Mutating an antibody Fv against a bacterial DUF6970 protein

A leucine on a loop of the target stood out in the starting complex, with heavy-chain residues gathered around it and a hydrogen bond reaching its backbone. The target was a bacterial DUF6970 domain-containing protein, possibly just one domain of it, and the binder was an antibody Fv.

Target sequence: MYRLGILVFFLLLAGCSSGTQSENPKWVDRMIHQFESEPVGNPPQSIWRYEYQGQIVYYVPPQCCDQFSSLYDAGGDVICAPDGGLTGSGDGRCKDFISQRTAETLIWEDPGTR

Starting Fv: VH: EVKLQQSGAELARPGTSVKLSCKASGYTFTNYAMQWIKQRPGQGLEWIGAVSPKSGETRFSQKFKGKATLTADKSSSTAYMQLSSLSSEDSAVYFCARLSDYNNIDLAGVLAYWGQGTSVTVSA VL: DIVMTQSQKFMSTSIGDRVSITCKASQNVYGYLAWYQQKPGQSPKLLIYSTSNRYTGVPDRFIGSESGTDFTLTISNMQSEDLADYFCQQASGEYIAFGAGTKLELK

Co-folded model of the target and the binder:
């Protein structure tokens, strides 16, 4: 318990931002690498982690032009699109995600320059 | 600033067609689908459908399939709705509207930007 | 398809009152519910999204809440500029649906 407090304190004092976190699943790190190798998205891509119905999930917001978002389980399988599409309301497969999601954490955000 | 400027009032005879326009500015037109909404006097709002300016894909409420045709012209940043076989039931104000920005999932499916509305009167 | 029912077409109220406008969904909408205000001759304006979140610039007196499939917009200290039509909208699934609206009037 005291180790986590010390680690957070030292990370805040380091002044050097590390873009890699060892606690990400490997498939998330691969997705970040893929996004970094592509043109900047519109809007710039991001990856968010939530708790949803007792599970860790990863959310990628919709890209422009009527595309669905993606909600992934911890294993990297797509569960649903919570939003996006022509009406912006997603694919209807996880209608309770907006109201039930907790523990919002930004995992990665494309800085928008390259 | 996002602006949706709609065409002027229409007076039409039964059995004819009208074409309404919605000119967008203040954002990249092809980034967001355009929504169309009907409001008859003393009545609520009815969603007609949506058109993608990027792909031309459309979605319609079942009630408006065959009544409304939705198109978009990228070069003029203008969406269009044609109403066919007009009857007195088509007399209404018609709005174009755009979804909120993609950057907030809590606003999913929410219409943050509206045109001023176009009145259509079908003479009996 | 989800039907949004606003059973009160008109409501009489007075300046300073607490007034509550109701909207019932035919099915669970999972928190995808918005409220709009429309004044005469104007287009609708977004007030509330995700059942209870106020949109930018909306005064604190506008309060959204839910109980099951029943949704309520409350105005806690009604002002003269709040005299308008109010519409609920569900924002779940591949279609959009609105309620028929409720008009607030002075007594």
């Amino acid at each position: 318990m005291y180790r986590l407090g010390i680690l957070v304190f030292f990370l805040l004092l380091a002044g050097c931002s590390s873009g890699t976190q060892s606690e990400n699943p490997k498939w998330v790190d691969r997705m970040i690498h893929q996004f970094e190798s592509e043109p900047v998205g519109n809007p710039p891509q991001s990856i968010w982690r939530y708790e949803y119905q007792g599970q860790i999930v990863y959310y990628v917001p919709p890209q422009c032009c009527d595309q669905f978002s993606s909600l992934y389980d911890a294993g990297g399988d797509v569960i649903c699109a919570p939003d996006g599409g022509l009406t912006g309301s997603g694919d209807g497969r996880c209608k309770d995600f907006i109201s039930q999601r907790t523990a919002e954490t930004l995992i990665w955000e494309d800085p928008g320059t390259r | 600033e996002v602006k949706l400027q709609q065409s002027g009032a229409e007076l039409a005879r039964p059995g004819t067609s009208v074409k309404l326009s919605c000119k967008a500015s203040g954002y990249t037109f092809t980034n967001y689908a355009m929504q169309w909404i009907k409001q008859r006097p003393g009545q609520g709002l009815e969603w007609i459908g949506a058109v993608s300016p990027k792909s031309g894909e459309t979605r319609f409420s079942q009630k408006f399939k065959g009544k409304a045709t939705l198109t978009a012209d990228k070069s003029s940043s203008t969406a269009y709705m044609q109403l066919s076989s007009l009857s007195s039931e088509d007399s209404a104000v018609y709005f174009c509207a755009r979804l909120s920005d993609y950057n907030n999932i809590d606003l999913a499916g929410v219409l943050a930007y509206w045109g001023q509305g176009t009145s259509v009167t079908v003479s009996a | 398809d989800i039907v949004m029912t606003q059973s009160q077409k008109f409501m009489s109220t007075s300046i300073g009152d607490r007034v509550s406008i109701t909207c019932k969904a035919s099915q669970n909408v999972y928190g995808y519910l918005a409220w709009y205000q429309q004044k005469p001759g104007q287009s609708p304006k977004l007030l509330i999204y995700s059942t209870s979140n106020r949109y930018t610039g909306v005064p604190d007196r506008f309060i959204g809440s839910e109980s099951g499939t029943d949704f309520t917009l409350t105005i806690s200290n009604m002002q003269s500029e709040d005299l308008a039509d109010y519409f609920c909208q569900q924002a779940s699934g591949e279609y959009i649906a609105f309620g028929a609206g409720t008009k607030l009037e002075l007594k």

All structures and effects on binding described here came from computation, not measurement. Residues are numbered sequentially along each chain rather than by an antibody convention.

The leucine was target Leu86, on a loop that continued through Thr87, Gly88 and Ser89 and met both antibody chains. The heavy-chain loops also reached target Cys64, Cys65 and Asp66, while heavy-chain CDR-H3 and light-chain CDR-L1 shared the region around target Ile98. Each mutant was built on the running best, initially the starting Fv, and compared with it.

Light-chain Gly93→Lys, in CDR-L3, was predicted to leave binding about the same. The hydrogen bond to target Ser89 came from the backbone and survived the swap. The lysine rested against target Lys95, bringing like charges together, which may have cancelled any benefit of the added contact. The mutation was not kept.

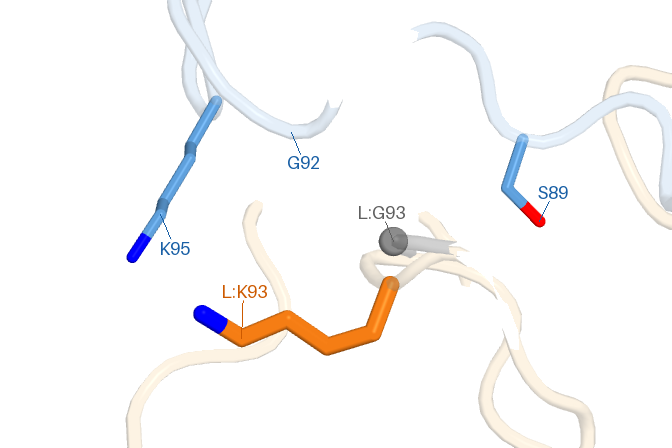
Light-chain Gly93→Lys is shown with the old residue in gray, the new side chain in orange, and target Ser89, Gly92 and Lys95 in blue. In every panel, a dashed line is a polar contact in that particular model; only those that persist from model to model count as bonds in the text.

Heavy-chain Ser52→His and Ile105→Tyr, made together, were predicted to weaken binding greatly. Ser52 in CDR-H2 had hydrogen-bonded to target Asp66, and Ile105 in CDR-H3 had nestled among target Tyr59, Pro82, Asp83, Phe97 and Ile98. The mutant could not be placed reliably on the target, so its contacts were unknown. Either larger ring might have fitted poorly, but their effects could not be separated. Both were discarded.

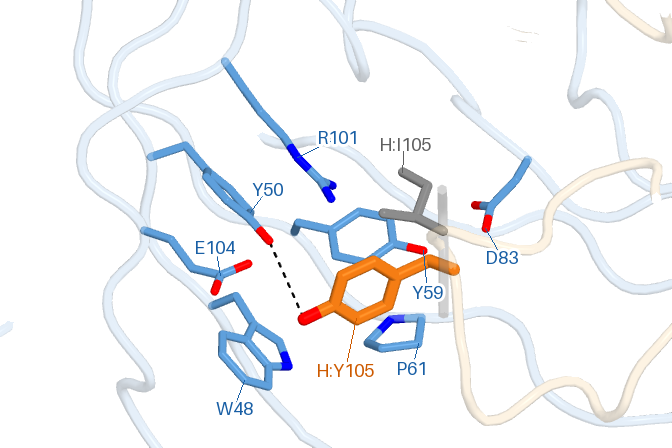
Heavy-chain Ile105→Tyr is shown with target residues including Tyr59, Pro61, Asp83 and Arg101.

Light-chain Tyr30→Asn, in CDR-L1, was predicted to strengthen binding. Both side chains lay against target Lys95 and Asp96, so the contacts alone did not explain the gain. A small polar amide may have suited these charged neighbours better than a bulky ring. This mutant became the running best.

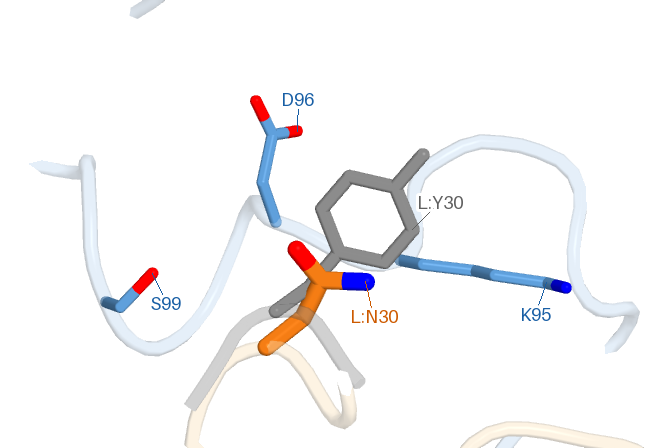
Light-chain Tyr30→Asn appears beside target Lys95, Asp96 and Ser99.

In CDR-H3, heavy-chain Gly109→Thr was predicted to be harmless. Glycine's backbone hydrogen bond with target Gly88 gave way to packing against Gly88 and Ser89. Heavy-chain Ala108 also gained contact with target Asp83, while light-chain Ala91 lost its hydrogen bond to target Ser89. The trade seemed roughly even, and glycine stayed.

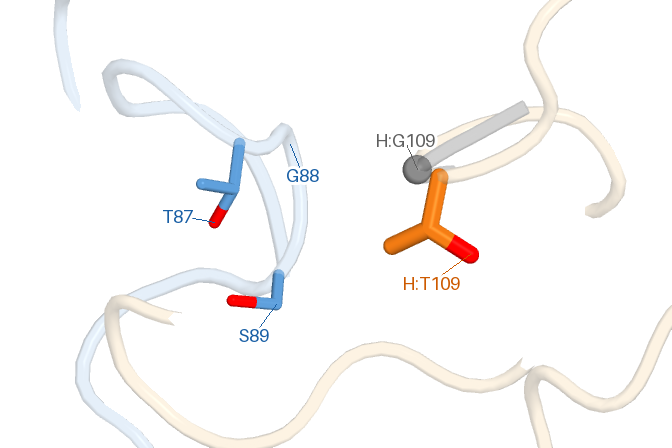
Heavy-chain Gly109→Thr is drawn with target Thr87, Gly88 and Ser89.

Next door, heavy-chain Ala108→Leu was predicted to be very harmful. Alanine had only grazed target Asp83, Gly88 and Ile98, and leucine made similarly faint contact with Ser89 and Ile98. However, heavy-chain Ile105 lost its packing against target Pro82 and Phe97, and heavy-chain Gly109 lost its bond to target Gly88. The extra bulk probably unseated CDR-H3, a reminder that little contact need not mean spare room. Alanine was retained.

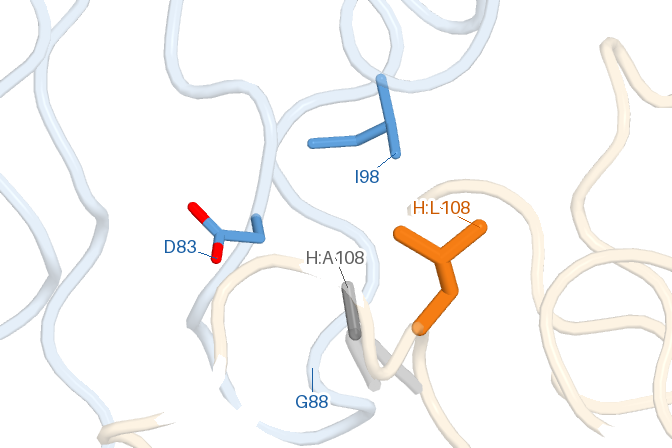
Heavy-chain Ala108→Leu is shown near target Asp83, Gly88 and Ile98.

Heavy-chain Ser52→Thr made little difference to predicted binding. In the model of the running best, serine only brushed target Cys65, Asp66 and Leu86. Threonine, which also carries a hydroxyl, hydrogen-bonded to Asp66 and packed against it, but heavy-chain Ala33 lost contact with target Leu86, perhaps offsetting the gain. Serine remained.

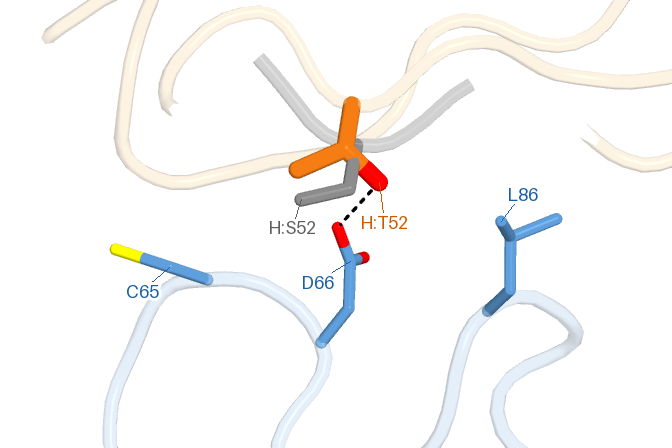
Heavy-chain Ser52→Thr appears with target Cys65, Asp66 and Leu86.

Light-chain Ala91→Ser, in CDR-L3, was predicted to be neutral. It preserved the backbone hydrogen bond to target Ser89 and added a side-chain bond to the same residue. A hydroxyl gives up bonds with water to make such a contact, which may be why nothing was gained. It was not carried forward.

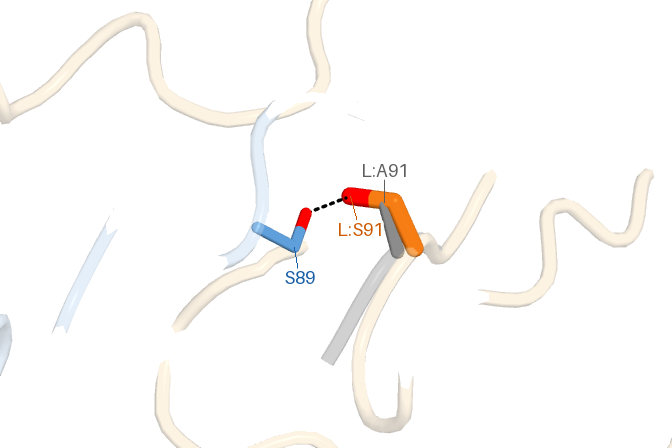
Light-chain Ala91→Ser is drawn beside target Ser89.

The pair of heavy-chain Lys54→His and Tyr102→Pro was predicted to be helpful. In CDR-H2, lysine had touched target Cys64 and Cys65, whereas histidine touched only Cys65. In CDR-H3, tyrosine had packed against target Pro62 and hydrogen-bonded to the Cys65 backbone, whereas proline merely skimmed Pro62 and Asp83. Light-chain Ala91 also lost its bond to target Ser89. These losses did not explain the improvement. Proline may have stiffened the loop in a useful shape, but neither mutation could be credited alone. Both entered the running best.

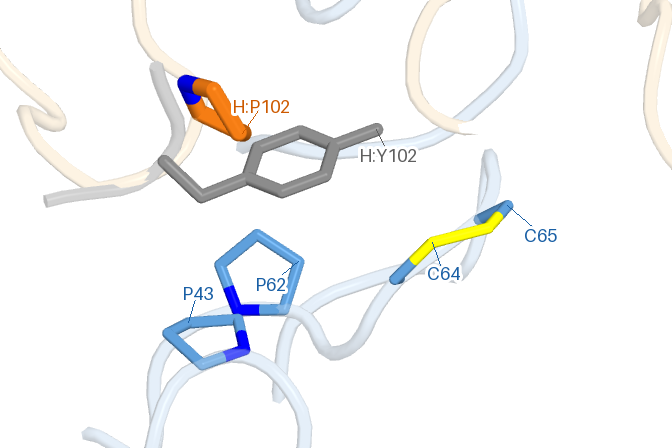
Heavy-chain Tyr102→Pro is shown with target Pro43, Pro62, Cys64 and Cys65.

Heavy-chain Ser52→Ile was predicted to weaken binding severely. Serine hydrogen-bonded to target Asp66 in this running best, but isoleucine found no consistent partner. Heavy-chain Ala33 and Glu57 also came away from target Leu86, and heavy-chain Trp47 from target Thr87. Since threonine had been tolerated, the position seemed to need a small side chain with a hydroxyl. The mutant was dropped.

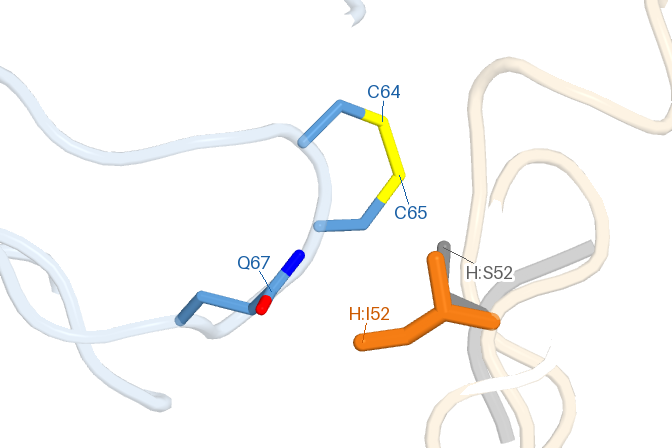
Heavy-chain Ser52→Ile is shown near target Cys64, Cys65 and Gln67, with the old binder laid onto the new pose.

For heavy-chain His54→Ile, the prediction was weaker binding. Both residues sat against target Cys65, so the contacts offered no explanation. A branched, nonpolar side chain may have suited this spot less well than a flat, polar ring. Histidine stayed.

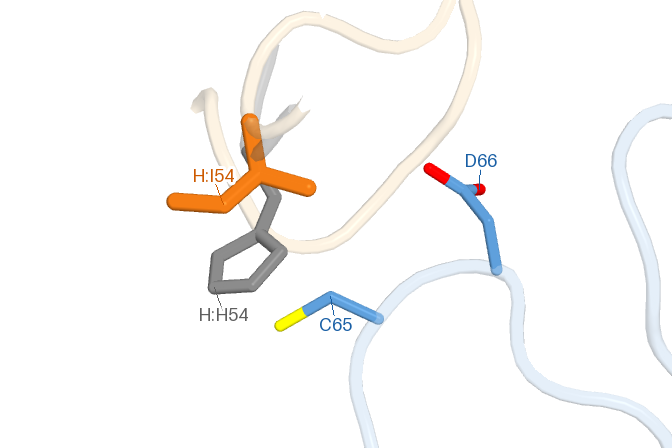
Heavy-chain His54→Ile appears beside target Cys65 and Asp66.

Light-chain Tyr32→Leu, in CDR-L1, was predicted to be harmful. Tyrosine had hydrogen-bonded to the backbone of target Pro82 and lain against Ser89, Lys95 and Ile98; leucine kept only Ile98. Heavy-chain Ile105 also lost contact with target Pro82, and light-chain Gln27 its bond to target Lys95. Leucine apparently could not replace the broad ring and its hydroxyl, and tyrosine was kept.

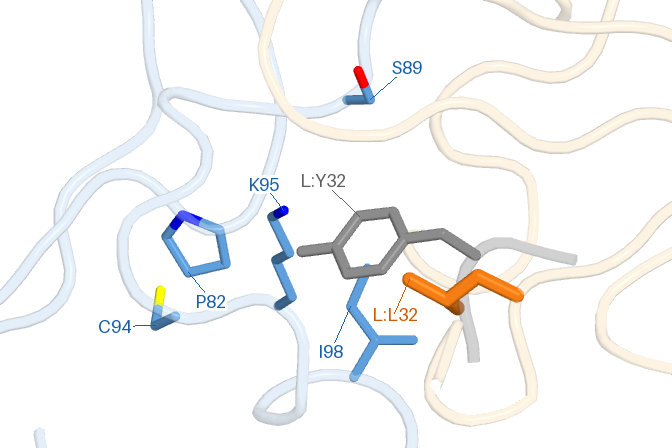
Light-chain Tyr32→Leu is drawn with target Pro82, Ser89, Cys94, Lys95 and Ile98.

Combining heavy-chain Thr30→Ile with light-chain Asn30→Asp left predicted binding essentially unchanged. The heavy-chain position, in CDR-H1, scarcely reached target Cys65 with either residue. The light-chain aspartate maintained contact with target Asp96 and added a hydrogen bond to Ser99, though placing one acid near another may have carried a cost. Neither mutation was adopted.

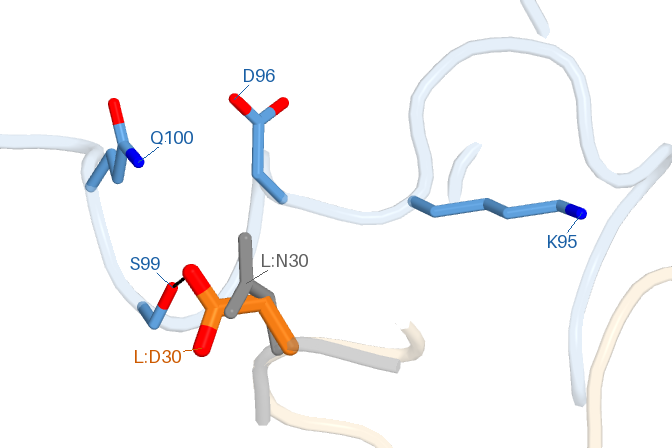
Light-chain Asn30→Asp is shown with target Lys95, Asp96, Ser99 and Gln100.

Heavy-chain Asn103→Phe, in CDR-H3, was predicted to strengthen binding. Asparagine had packed only against target Pro43, while the phenyl ring extended over Gln63 and Cys64 too. Light-chain Val29 also gained contact with target Lys95. Proline and cysteine offer nonpolar surfaces, and covering them with a ring plausibly accounted for the gain. This mutant became the running best.

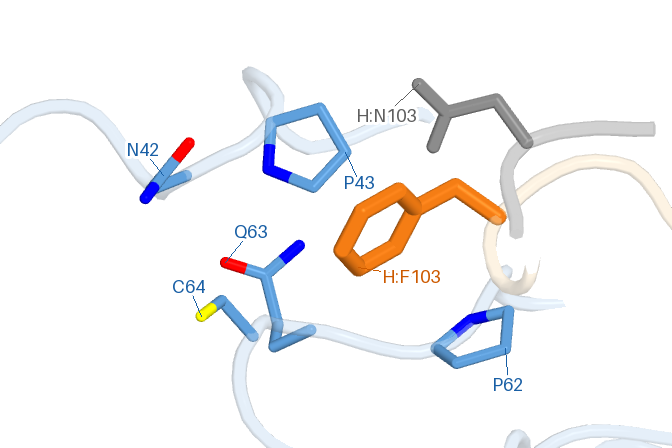
Heavy-chain Asn103→Phe appears among target Asn42, Pro43, Pro62, Gln63 and Cys64.

Together, heavy-chain Phe103→Arg and light-chain Tyr95→Ile were predicted to weaken binding. Arginine held on to target Pro43 but lost Gln63 and Cys64. The light-chain position, in CDR-L3, had only glancing contact with target Thr87 and Ser89 before and after, although light-chain Gly93 lost its backbone hydrogen bonds to them. Removing the phenyl ring was a plausible cause, but was not tested alone here. The pair was set aside.

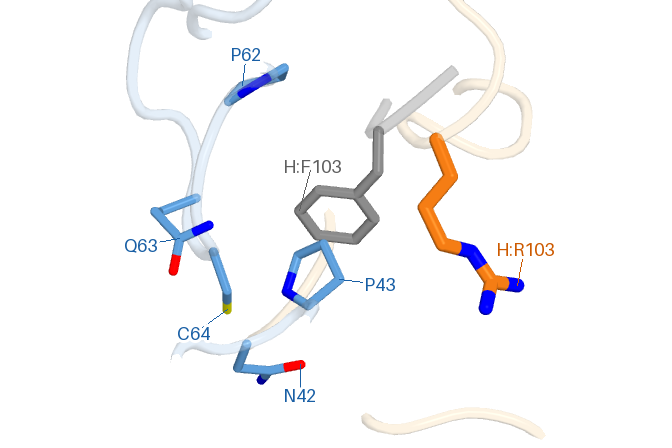
Heavy-chain Phe103→Arg is drawn with target Asn42, Pro43, Pro62, Gln63 and Cys64.

Light-chain Gln27→Pro, in CDR-L1, was predicted to be harmless. Glutamine's hydrogen bond to target Lys95 disappeared, and proline made no lasting contact. Light-chain Tyr32 also left target Lys95, and backbone bonds from heavy-chain Gly109 to target Gly88 and from light-chain Ser92 to target Ser89 were lost. Perhaps in compensation, light-chain Glu94 settled against target Gly85 and Leu86 and hydrogen-bonded to the Leu86 backbone. The running best did not change.

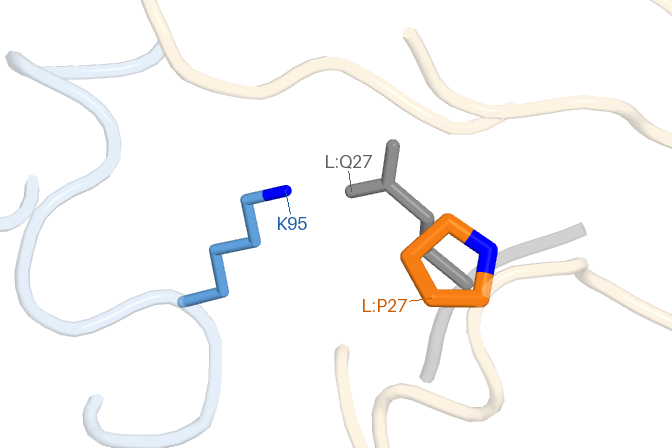
Light-chain Gln27→Pro is shown with target Lys95.

With heavy-chain Ala50→Met, in CDR-H2, binding was predicted to weaken sharply. Alanine had hardly touched target Leu86, whereas methionine pressed against Leu86 and Thr87. Meanwhile heavy-chain Ala33 lost its backbone bond to target Asp66 and its packing against Leu86, and heavy-chain Gln35 lost its bond to the target Leu86 backbone. The longer side chain probably crowded the target loop out of place, and it was rejected.

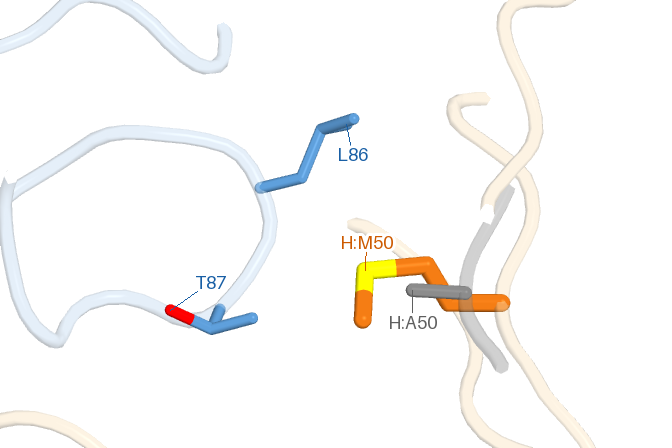
Heavy-chain Ala50→Met appears beside target Leu86 and Thr87.

Heavy-chain Phe103→Tyr was predicted to neither strengthen nor weaken binding appreciably. Both rings covered target Pro43, Gln63 and Cys64, consistent with aromatic packing being what mattered. Light-chain Gly93 again lost its bonds to target Thr87 and Ser89, suggesting that this loss alone had not caused the decline of the arginine-containing mutant. Phenylalanine stayed.

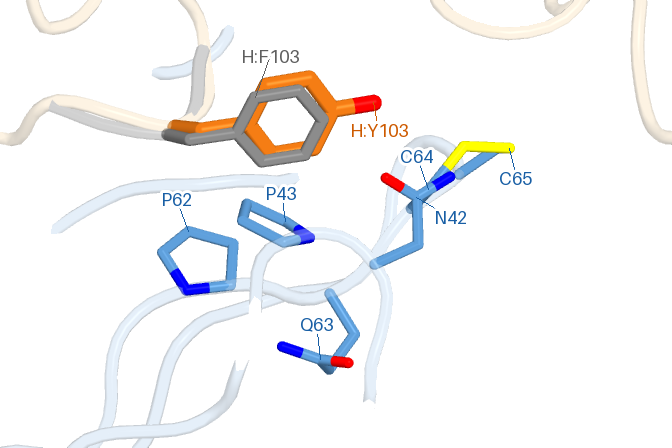
Heavy-chain Phe103→Tyr is drawn with target residues including Pro43, Gln63 and Cys64.

The overall best design carried light-chain Tyr30→Asn and heavy-chain Lys54→His, Tyr102→Pro and Asn103→Phe. It was predicted to bind far better than the starting Fv, and its interface was modelled with confidence.

Final Fv: VH: EVKLQQSGAELARPGTSVKLSCKASGYTFTNYAMQWIKQRPGQGLEWIGAVSPHSGETRFSQKFKGKATLTADKSSSTAYMQLSSLSSEDSAVYFCARLSDPFNIDLAGVLAYWGQGTSVTVSA VL: DIVMTQSQKFMSTSIGDRVSITCKASQNVNGYLAWYQQKPGQSPKLLIYSTSNRYTGVPDRFIGSESGTDFTLTISNMQSEDLADYFCQQASGEYIAFGAGTKLELK

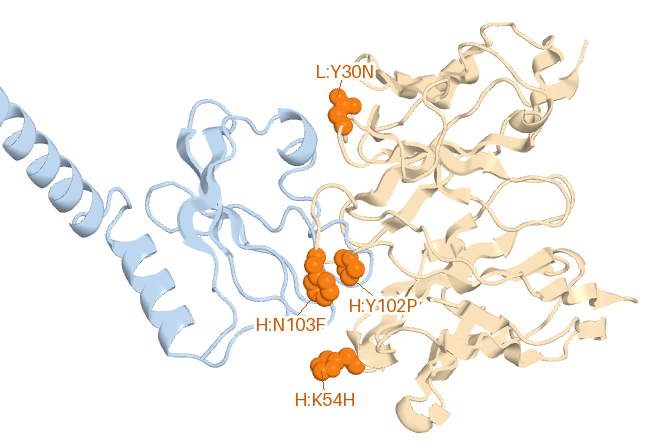
The whole final complex is shown with the target in pale blue, the binder in pale orange, and the side chains that differ from the start as orange spheres.

Taken together, the predictions favored a binder that cradled the target's Leu86 to Ser89 loop without crowding it. Heavy-chain Ala33, Gln35, Glu57 and Arg59 surrounded target Leu86, while heavy-chain Trp47 and Leu99 and light-chain Ile96 gave target Thr87 nonpolar partners. Backbone hydrogen bonds from heavy-chain Gly109 and light-chain Ser92 and Gly93 completed the hold on this loop.

Around target Pro43 and Gln63 to Asp66, the predictions favored an aromatic ring at heavy-chain 103, serine or threonine at heavy-chain 52, and heavy-chain His54 together with Pro102. Around target Lys95 and Ile98, they favored tyrosine at light-chain 32 and a small polar residue at light-chain 30. Heavy-chain Ile105 occupied a largely hydrophobic patch there and heavy-chain Asp106 formed a salt bridge with target Arg101, although neither was varied alone.

The changes to avoid, by these predictions, were added bulk at heavy-chain Ala50 or Ala108, isoleucine at heavy-chain 52 or 54, and loss of the light-chain Tyr32 ring. Extra hydrogen bonds did little for predicted binding, and a larger side chain was most promising where it covered new surface while leaving its neighbours' contacts intact.